The target is the hydrogenase assembly protein HypC from candidate division MSBL1, a member of a family that helps build the metal centre of hydrogenases. The sequence used here may be only one domain of it.

Target: MCLAIPGKIIEVEGNKAVADFKGLEKGVRIDPLGEGVEPGDYILSHAGFAIQSIPEEEAQKTLDKFDEILKEGPEVAVG

The site is mostly strand surface. It offers acidic Glu11 and Glu13, basic Lys16, Lys26 and Arg29, a backbone stretch around Gly27 and Val28, and an exposed aromatic, Phe49, beside His46, Ala47 and Gly48. Asp31 sits at the edge, on a helix.

The binder is an antibody Fv, with a heavy chain (HC) and a light chain (LC), each numbered sequentially from its first residue.

Starting design: VH: QVQLQQSGAELMKPGASVKISCKATGYILAGYLMEWVKQRPGHGLEWIGEIHPLLKFINYNEKFKGKATFTADTSSNTAYMQLSSLTSEDSAVYYCARDNIELLPAMAYWGQGTSVTVSS VL: DIKMTQSPSSMYASLGERVTITCKASQDISKQVSWFQQKPGKSPKTLIYRASNLADGVPSRFSGSGSGQDYSLTISSLEYEDMGIYYCLQAFGTPYTFGSGTKLEIK

Binding predictions and structures here all come from computation; nothing has been measured, and whether any design really binds is unknown.

In the starting model, HC Leu33, His52, Leu55, Phe57 and Ile101 gather around target Phe49. HC Glu50 forms a salt bridge with target Arg29, and LC Arg50 does the same with target Glu11 and Glu13. LC Gln32, Phe92 and Tyr96 add contacts along Glu13 to Lys16. Each step below changes the current lead, which at first is this design.

What happens when LC Thr94, in CDR-L3, becomes acidic through T94E?

Result: The predicted effect is strongly negative, and the current lead stays. Thr94 only grazes target Asn15, and the variant yields no reliable placement from which new contacts could be read. The added negative charge may be unwelcome near target Asp31, though Arg29 is also close, so this remains tentative.

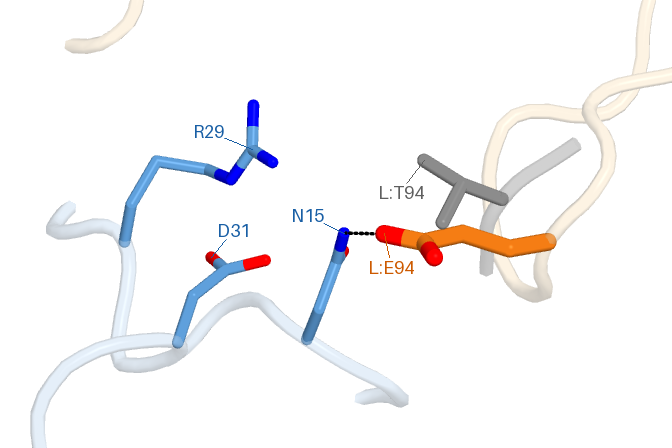
LC T94E, with target Asn15, Arg29 and Asp31; the old side chain is gray, the new one orange and the target's residues blue. Only one of the repeated predictions is pictured each time, with dashes for its possible hydrogen bonds; a bond that most other predictions lack is treated as absent in the text.

How does the design respond to E102H in HC CDR-H3 together with R50V in LC CDR-L2?

Result: This pair is predicted to bind worse, so it is not carried forward. HC Glu102 shares a backbone-to-backbone hydrogen bond with target Gly27, while LC Arg50 pairs with target Glu11 and Glu13. Valine has no charge to offer those glutamates, a likely part of the loss, but the two substitutions are not separated.

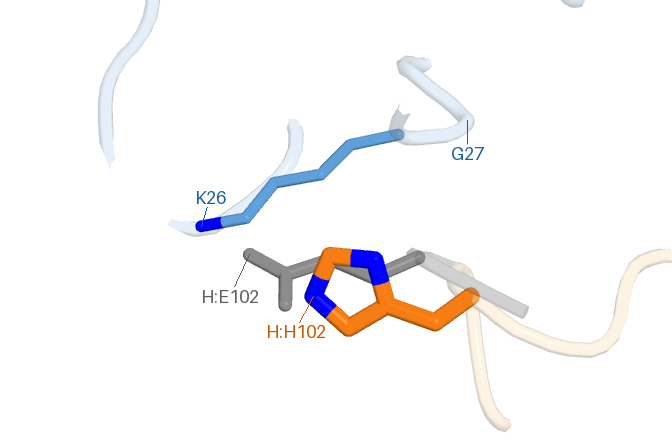
HC E102H, with target Lys26 and Gly27.

Can two aromatics give way to smaller polar residues, F57S in HC CDR-H2 + Y96Q in LC CDR-L3?

Result: Predicted affinity falls sharply, and the current lead is kept. HC Phe57 lies against target Asp31 and Phe49; LC Tyr96 hydrogen-bonds with target Asn15, Lys16 and Arg29. Serine probably offers Phe49 too little nonpolar surface, but the share owed to each change is unknown.

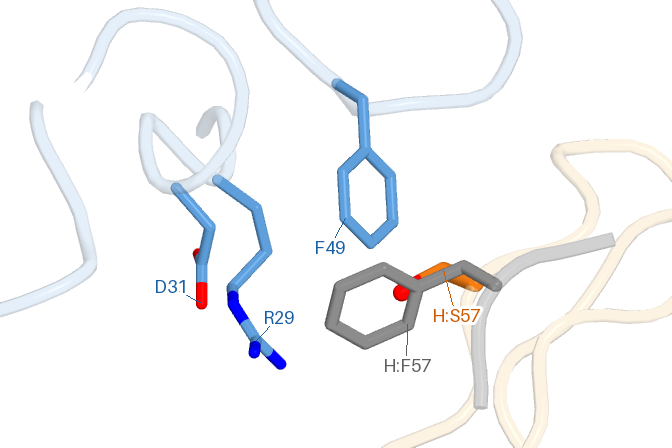
HC F57S, laid onto the earlier design's pose, with target Arg29, Asp31 and Phe49.

What does a large aromatic do at LC position 91, in CDR-L3, when the substitution is A91W?

Result: It is predicted to bind far worse and is dropped. Ala91 uses its backbone to hydrogen-bond with target Lys16, so its side chain is not what makes that contact. Tryptophan's bulk plausibly crowds this spot, although the variant's own arrangement is too uncertain to show it.

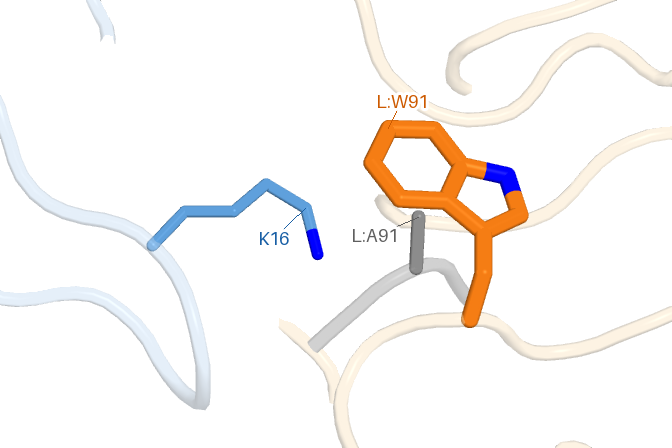
LC A91W, with target Lys16.

What if the HC surface facing target Phe49 changes at two places, L33H in CDR-H1 + F57A in CDR-H2?

Result: The pair is expected to reduce affinity greatly; the current lead remains. Leu33 and Phe57 both rest against target Phe49, and Phe57 also reaches Asp31. Histidine is more polar than leucine and alanine much smaller than phenylalanine, so a weaker nonpolar grip is a reasonable inference for the pair as a whole.

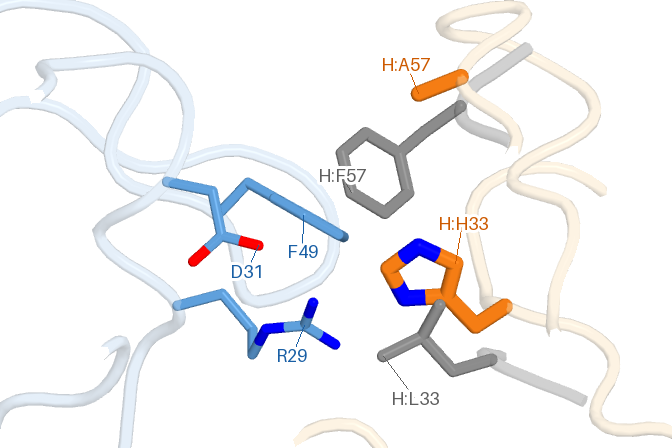
HC L33H + F57A, with target Arg29, Asp31 and Phe49.

Does an aromatic at HC position 33 suit the site if the nearby acid is removed, as in L33F + E50G?

Result: The predicted effect is heavily negative, and neither change is kept. Leu33 touches target Phe49, whereas Glu50, in CDR-H2, forms the salt bridge with target Arg29. Glycine cannot replace that charge, which probably hurts; whether phenylalanine helps or harms at 33 cannot be told from this pair.

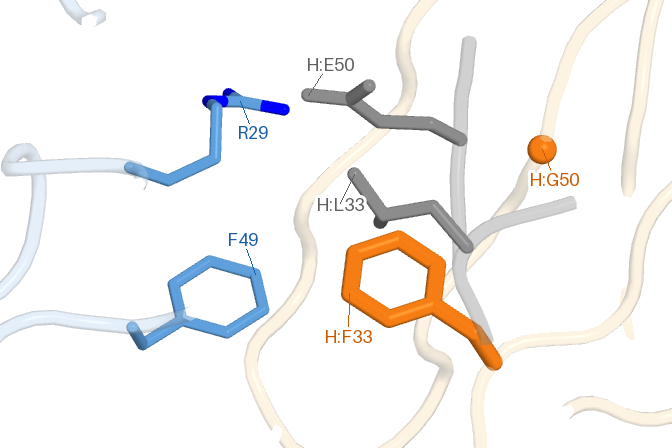
HC L33F + E50G, with target Arg29 and Phe49.

And if HC position 33 becomes tyrosine while position 57 becomes a polar amide, L33Y + F57Q?

Result: Predicted affinity drops by a large margin, leaving the current lead in place. The residues replaced are again the two that cover target Phe49, with Phe57 also beside Asp31. Glutamine is a poorer nonpolar partner than phenylalanine, a likely contributor, but tyrosine's own effect stays hidden.

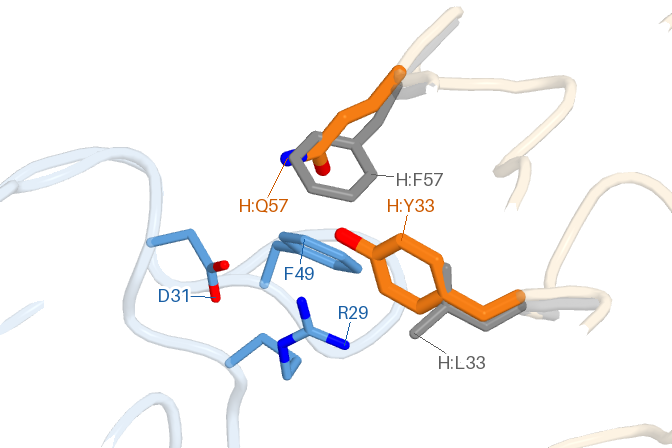
HC L33Y + F57Q, laid onto the earlier design's pose, with target Arg29, Asp31 and Phe49.

Within HC CDR-H2, how does exchanging a polar ring for an aliphatic chain and an aliphatic chain for a small polar one, H52L + L55T, fare?

Result: It is predicted to bind much worse and goes no further. The His52 side chain hydrogen-bonds to the backbone of target Ala47 and also contacts Phe49; Leu55 covers Ala47 and Phe49. Leucine cannot make a side-chain hydrogen bond, and threonine brings less nonpolar surface, so either loss may matter.

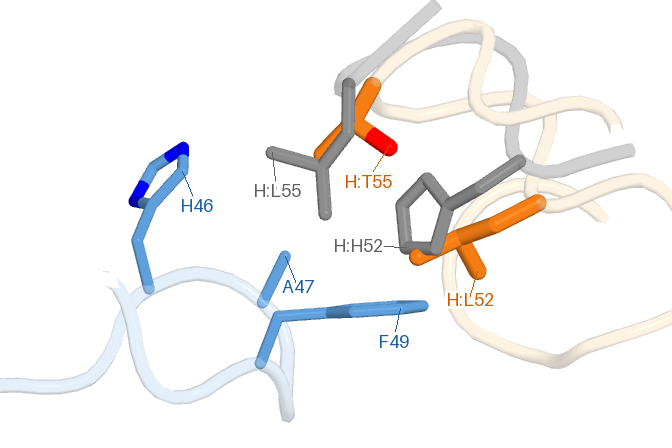
HC H52L + L55T, with target His46, Ala47 and Phe49.

Back at LC position 91, what does the modest enlargement A91V do?

Result: Predicted affinity is essentially unchanged, and the current lead stays. Val91 keeps the backbone hydrogen bond with target Lys16. Elsewhere, HC Leu103 takes up contact with target Gly27 while HC Leu104 lets go of Lys16 and Gly27. Set beside A91W, this suggests that a small nonpolar side chain fits here and a very large one does not.

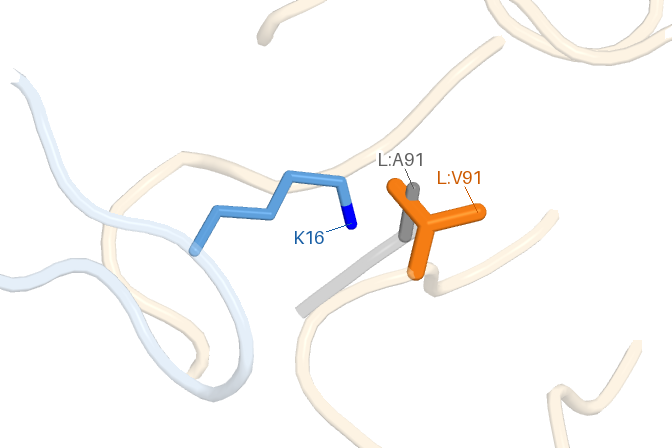
LC A91V, with target Lys16.

Can leucine stand in for two larger or differently branched nonpolar residues, F57L + I101L in the HC?

Result: The pair is predicted to bind worse and is set aside. Phe57 contacts target Asp31 and Phe49; Ile101, in CDR-H3, spans Val28, Arg29, Gly48 and Phe49. Both replacements stay nonpolar, so greasiness alone does not seem to be enough, and a change of shape may be to blame. Which position matters more is unresolved.

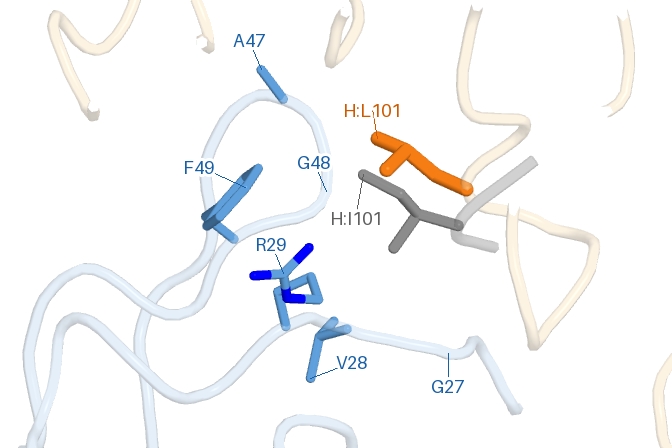
HC I101L, with target Gly27, Val28, Arg29, Ala47, Gly48 and Phe49.

What does HC position 57 show when it is changed alone, by F57V?

Result: The predicted effect is strongly negative, and the current lead is retained. Here one substitution carries the whole outcome. Phe57 meets target Asp31 and Phe49; valine is still nonpolar but smaller and not aromatic, so the lost ring surface against Phe49 is the likely reason.

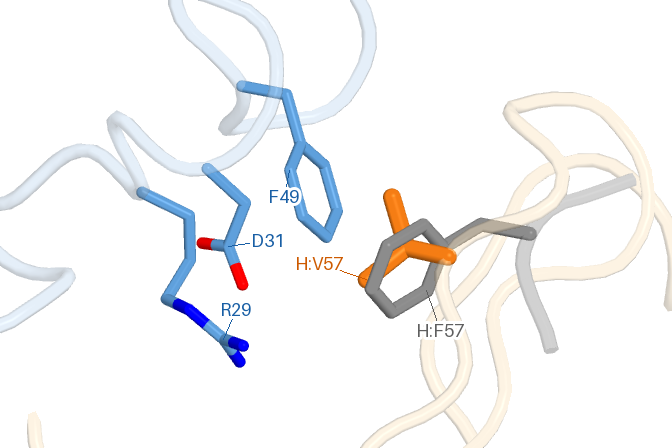
HC F57V, with target Arg29, Asp31 and Phe49.

If leucine at HC position 57 is joined by leucine at LC position 96, F57L + Y96L, what follows?

Result: This combination is expected to reduce affinity greatly, and it is not adopted. Phe57's contacts with target Asp31 and Phe49 are at stake, along with Tyr96's hydrogen bonds to Asn15, Lys16 and Arg29. Leucine's side chain cannot hydrogen-bond, which probably counts against it at 96, though the pair does not isolate that.

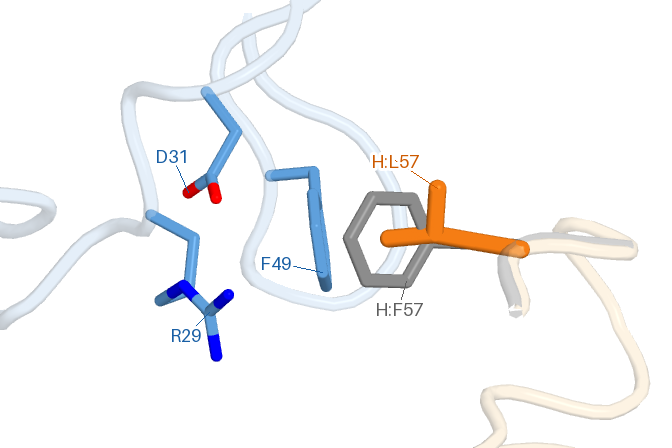
HC F57L, laid onto the earlier design's pose, with target Arg29, Asp31 and Phe49.

How sensitive is HC position 55 to a change of branching alone, L55I?

Result: No real change is predicted, so the current lead holds. Leu55 touches target Ala47 and Phe49; Ile55 touches His46 and Phe49. HC His52 loses its hydrogen bond to the Ala47 backbone, and HC Leu104 loses Gly27. Keeping a nonpolar side chain of equal size on Phe49 may offset these losses.

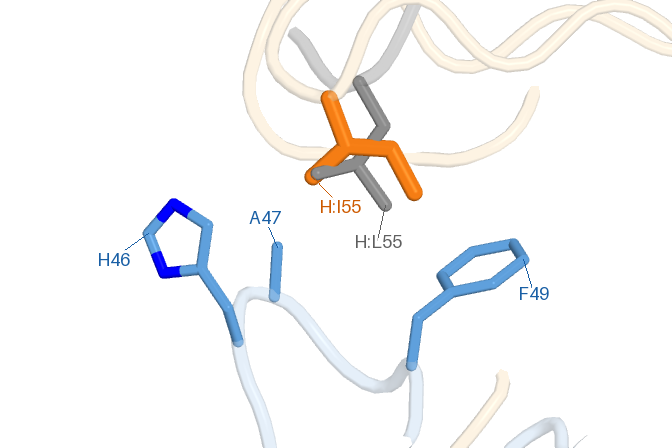
HC L55I, with target His46, Ala47 and Phe49.

What comes of two HC changes with little direct role in the contacts, G31E in CDR-H1 + A106P in CDR-H3?

Result: The predicted effect is positive, and both substitutions are carried into the new current lead. Position 31 merely brushes target Ala47 before and after, and position 106 has no steady target contact in either form. The contacts therefore do not explain the gain, nor show which change earns it.

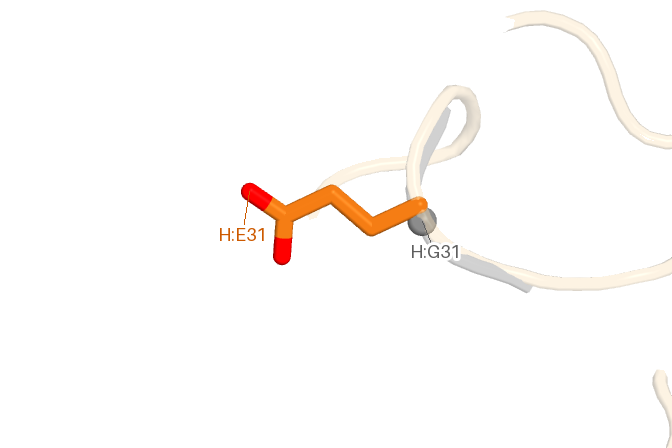
HC G31E, with no target residue close enough to be drawn.

With those two in place, what do L54F in HC CDR-H2 + E102D in HC CDR-H3 add?

Result: Predicted affinity stays about level, and the pair is not kept. Phe54 settles against target His46, which Leu54 only skims along with Ala47. Asp102 stays beside Lys26 but now uses its side chain to reach the Gly27 backbone. HC Leu103 replaces Leu104 at Gly27 and contacts Lys26, Leu104 also leaves Lys16, and LC Arg50 loses its salt bridge with Glu13. These gains and losses may roughly cancel.

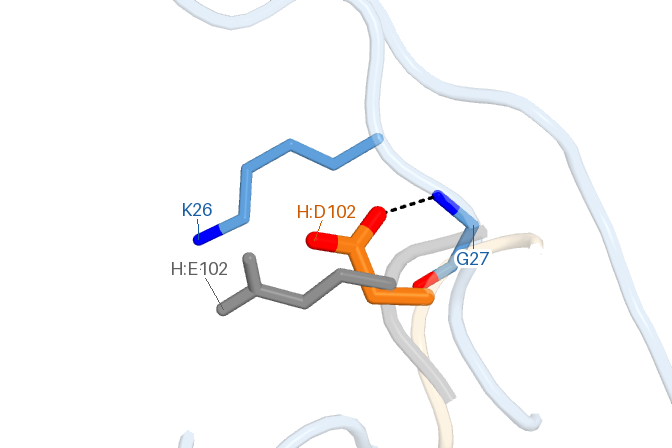
HC E102D, with target Lys26 and Gly27.

What if the same E102D is paired instead with I29V in LC CDR-L1?

Result: This pair is predicted to bind better and becomes the current lead. Asp102 shows the same switch to a side-chain hydrogen bond with the Gly27 backbone, and the Leu103, Leu104 and Arg50 shifts recur too. LC position 29 has no steady target contact before or after. Since the listed contact shifts match those of the previous, neutral step, they do not account for the gain.

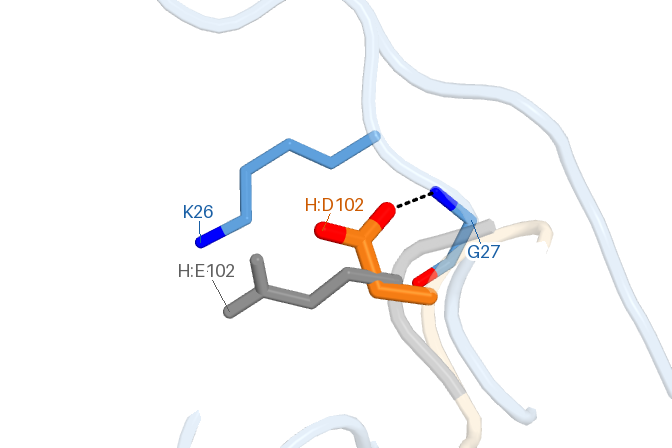
HC E102D, with target Lys26 and Gly27.

Finally for CDR-H3, what does replacing a rigid proline with a flexible side chain do, in HC P105M?

Result: Predicted affinity rises, and the substitution is carried forward. Neither Pro105 nor Met105 contacts the target steadily, but the neighbours move: Asp102 returns to a backbone-to-backbone hydrogen bond with Gly27, and Leu104 regains Lys16 and Gly27 as Leu103 withdraws from Lys26 and Gly27. An indirect effect through the loop is plausible.

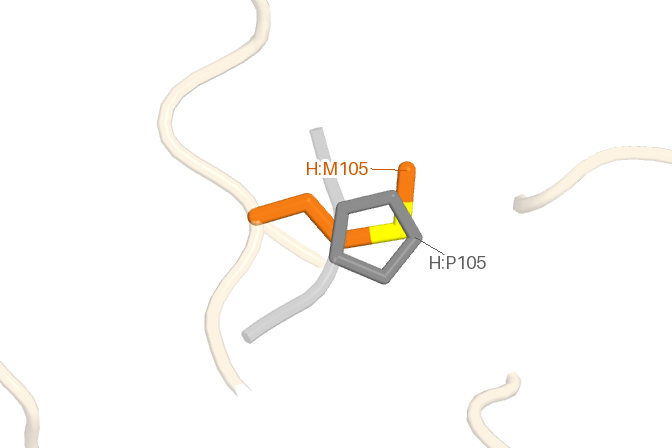
HC P105M, with no target residue close enough to be drawn.

The last lead is the overall best, and it is predicted to bind far better than the starting design. It carries G31E, E102D, P105M and A106P in the HC, and I29V in the LC.

Final design: VH: QVQLQQSGAELMKPGASVKISCKATGYILAEYLMEWVKQRPGHGLEWIGEIHPLLKFINYNEKFKGKATFTADTSSNTAYMQLSSLTSEDSAVYYCARDNIDLLMPMAYWGQGTSVTVSS VL: DIKMTQSPSSMYASLGERVTITCKASQDVSKQVSWFQQKPGKSPKTLIYRASNLADGVPSRFSGSGSGQDYSLTISSLEYEDMGIYYCLQAFGTPYTFGSGTKLEIK

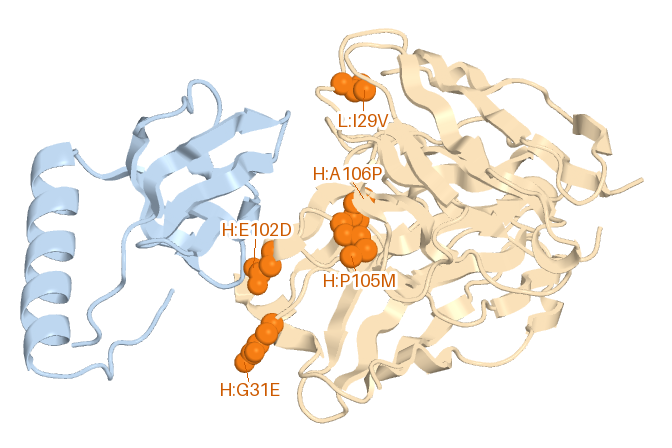
The whole final complex, with the target pale blue, the binder pale orange and the side chains that differ from the start shown as orange spheres.

What the predictions favor is a binder that covers target Phe49 with nonpolar surface while matching the charges around it. HC position 57 gives the clearest lesson: keep phenylalanine, since valine alone is predicted to be very costly, and every pair containing another replacement also loses. HC position 55 accepts leucine or isoleucine; threonine is doubtful, having been tried only alongside H52L. Leucine at HC 33 and isoleucine at HC 101 are sensible to keep, but their replacements were never tested alone.

For charge and polarity, the models favor an acid at HC 50 facing Arg29, a base at LC 50 facing Glu11 and Glu13, and tyrosine at LC 96 for its hydrogen bonds, all with the same caution about paired changes. LC 91 wants a small side chain such as alanine or valine, not tryptophan, and glutamate at LC 94 is best avoided. At HC 102, aspartate is compatible with the Gly27 hydrogen bond, though its own contribution is unproven. The predicted gains come from steps that include positions with little or no direct target contact, so residues supporting the loops deserve attention once the central contacts are in place.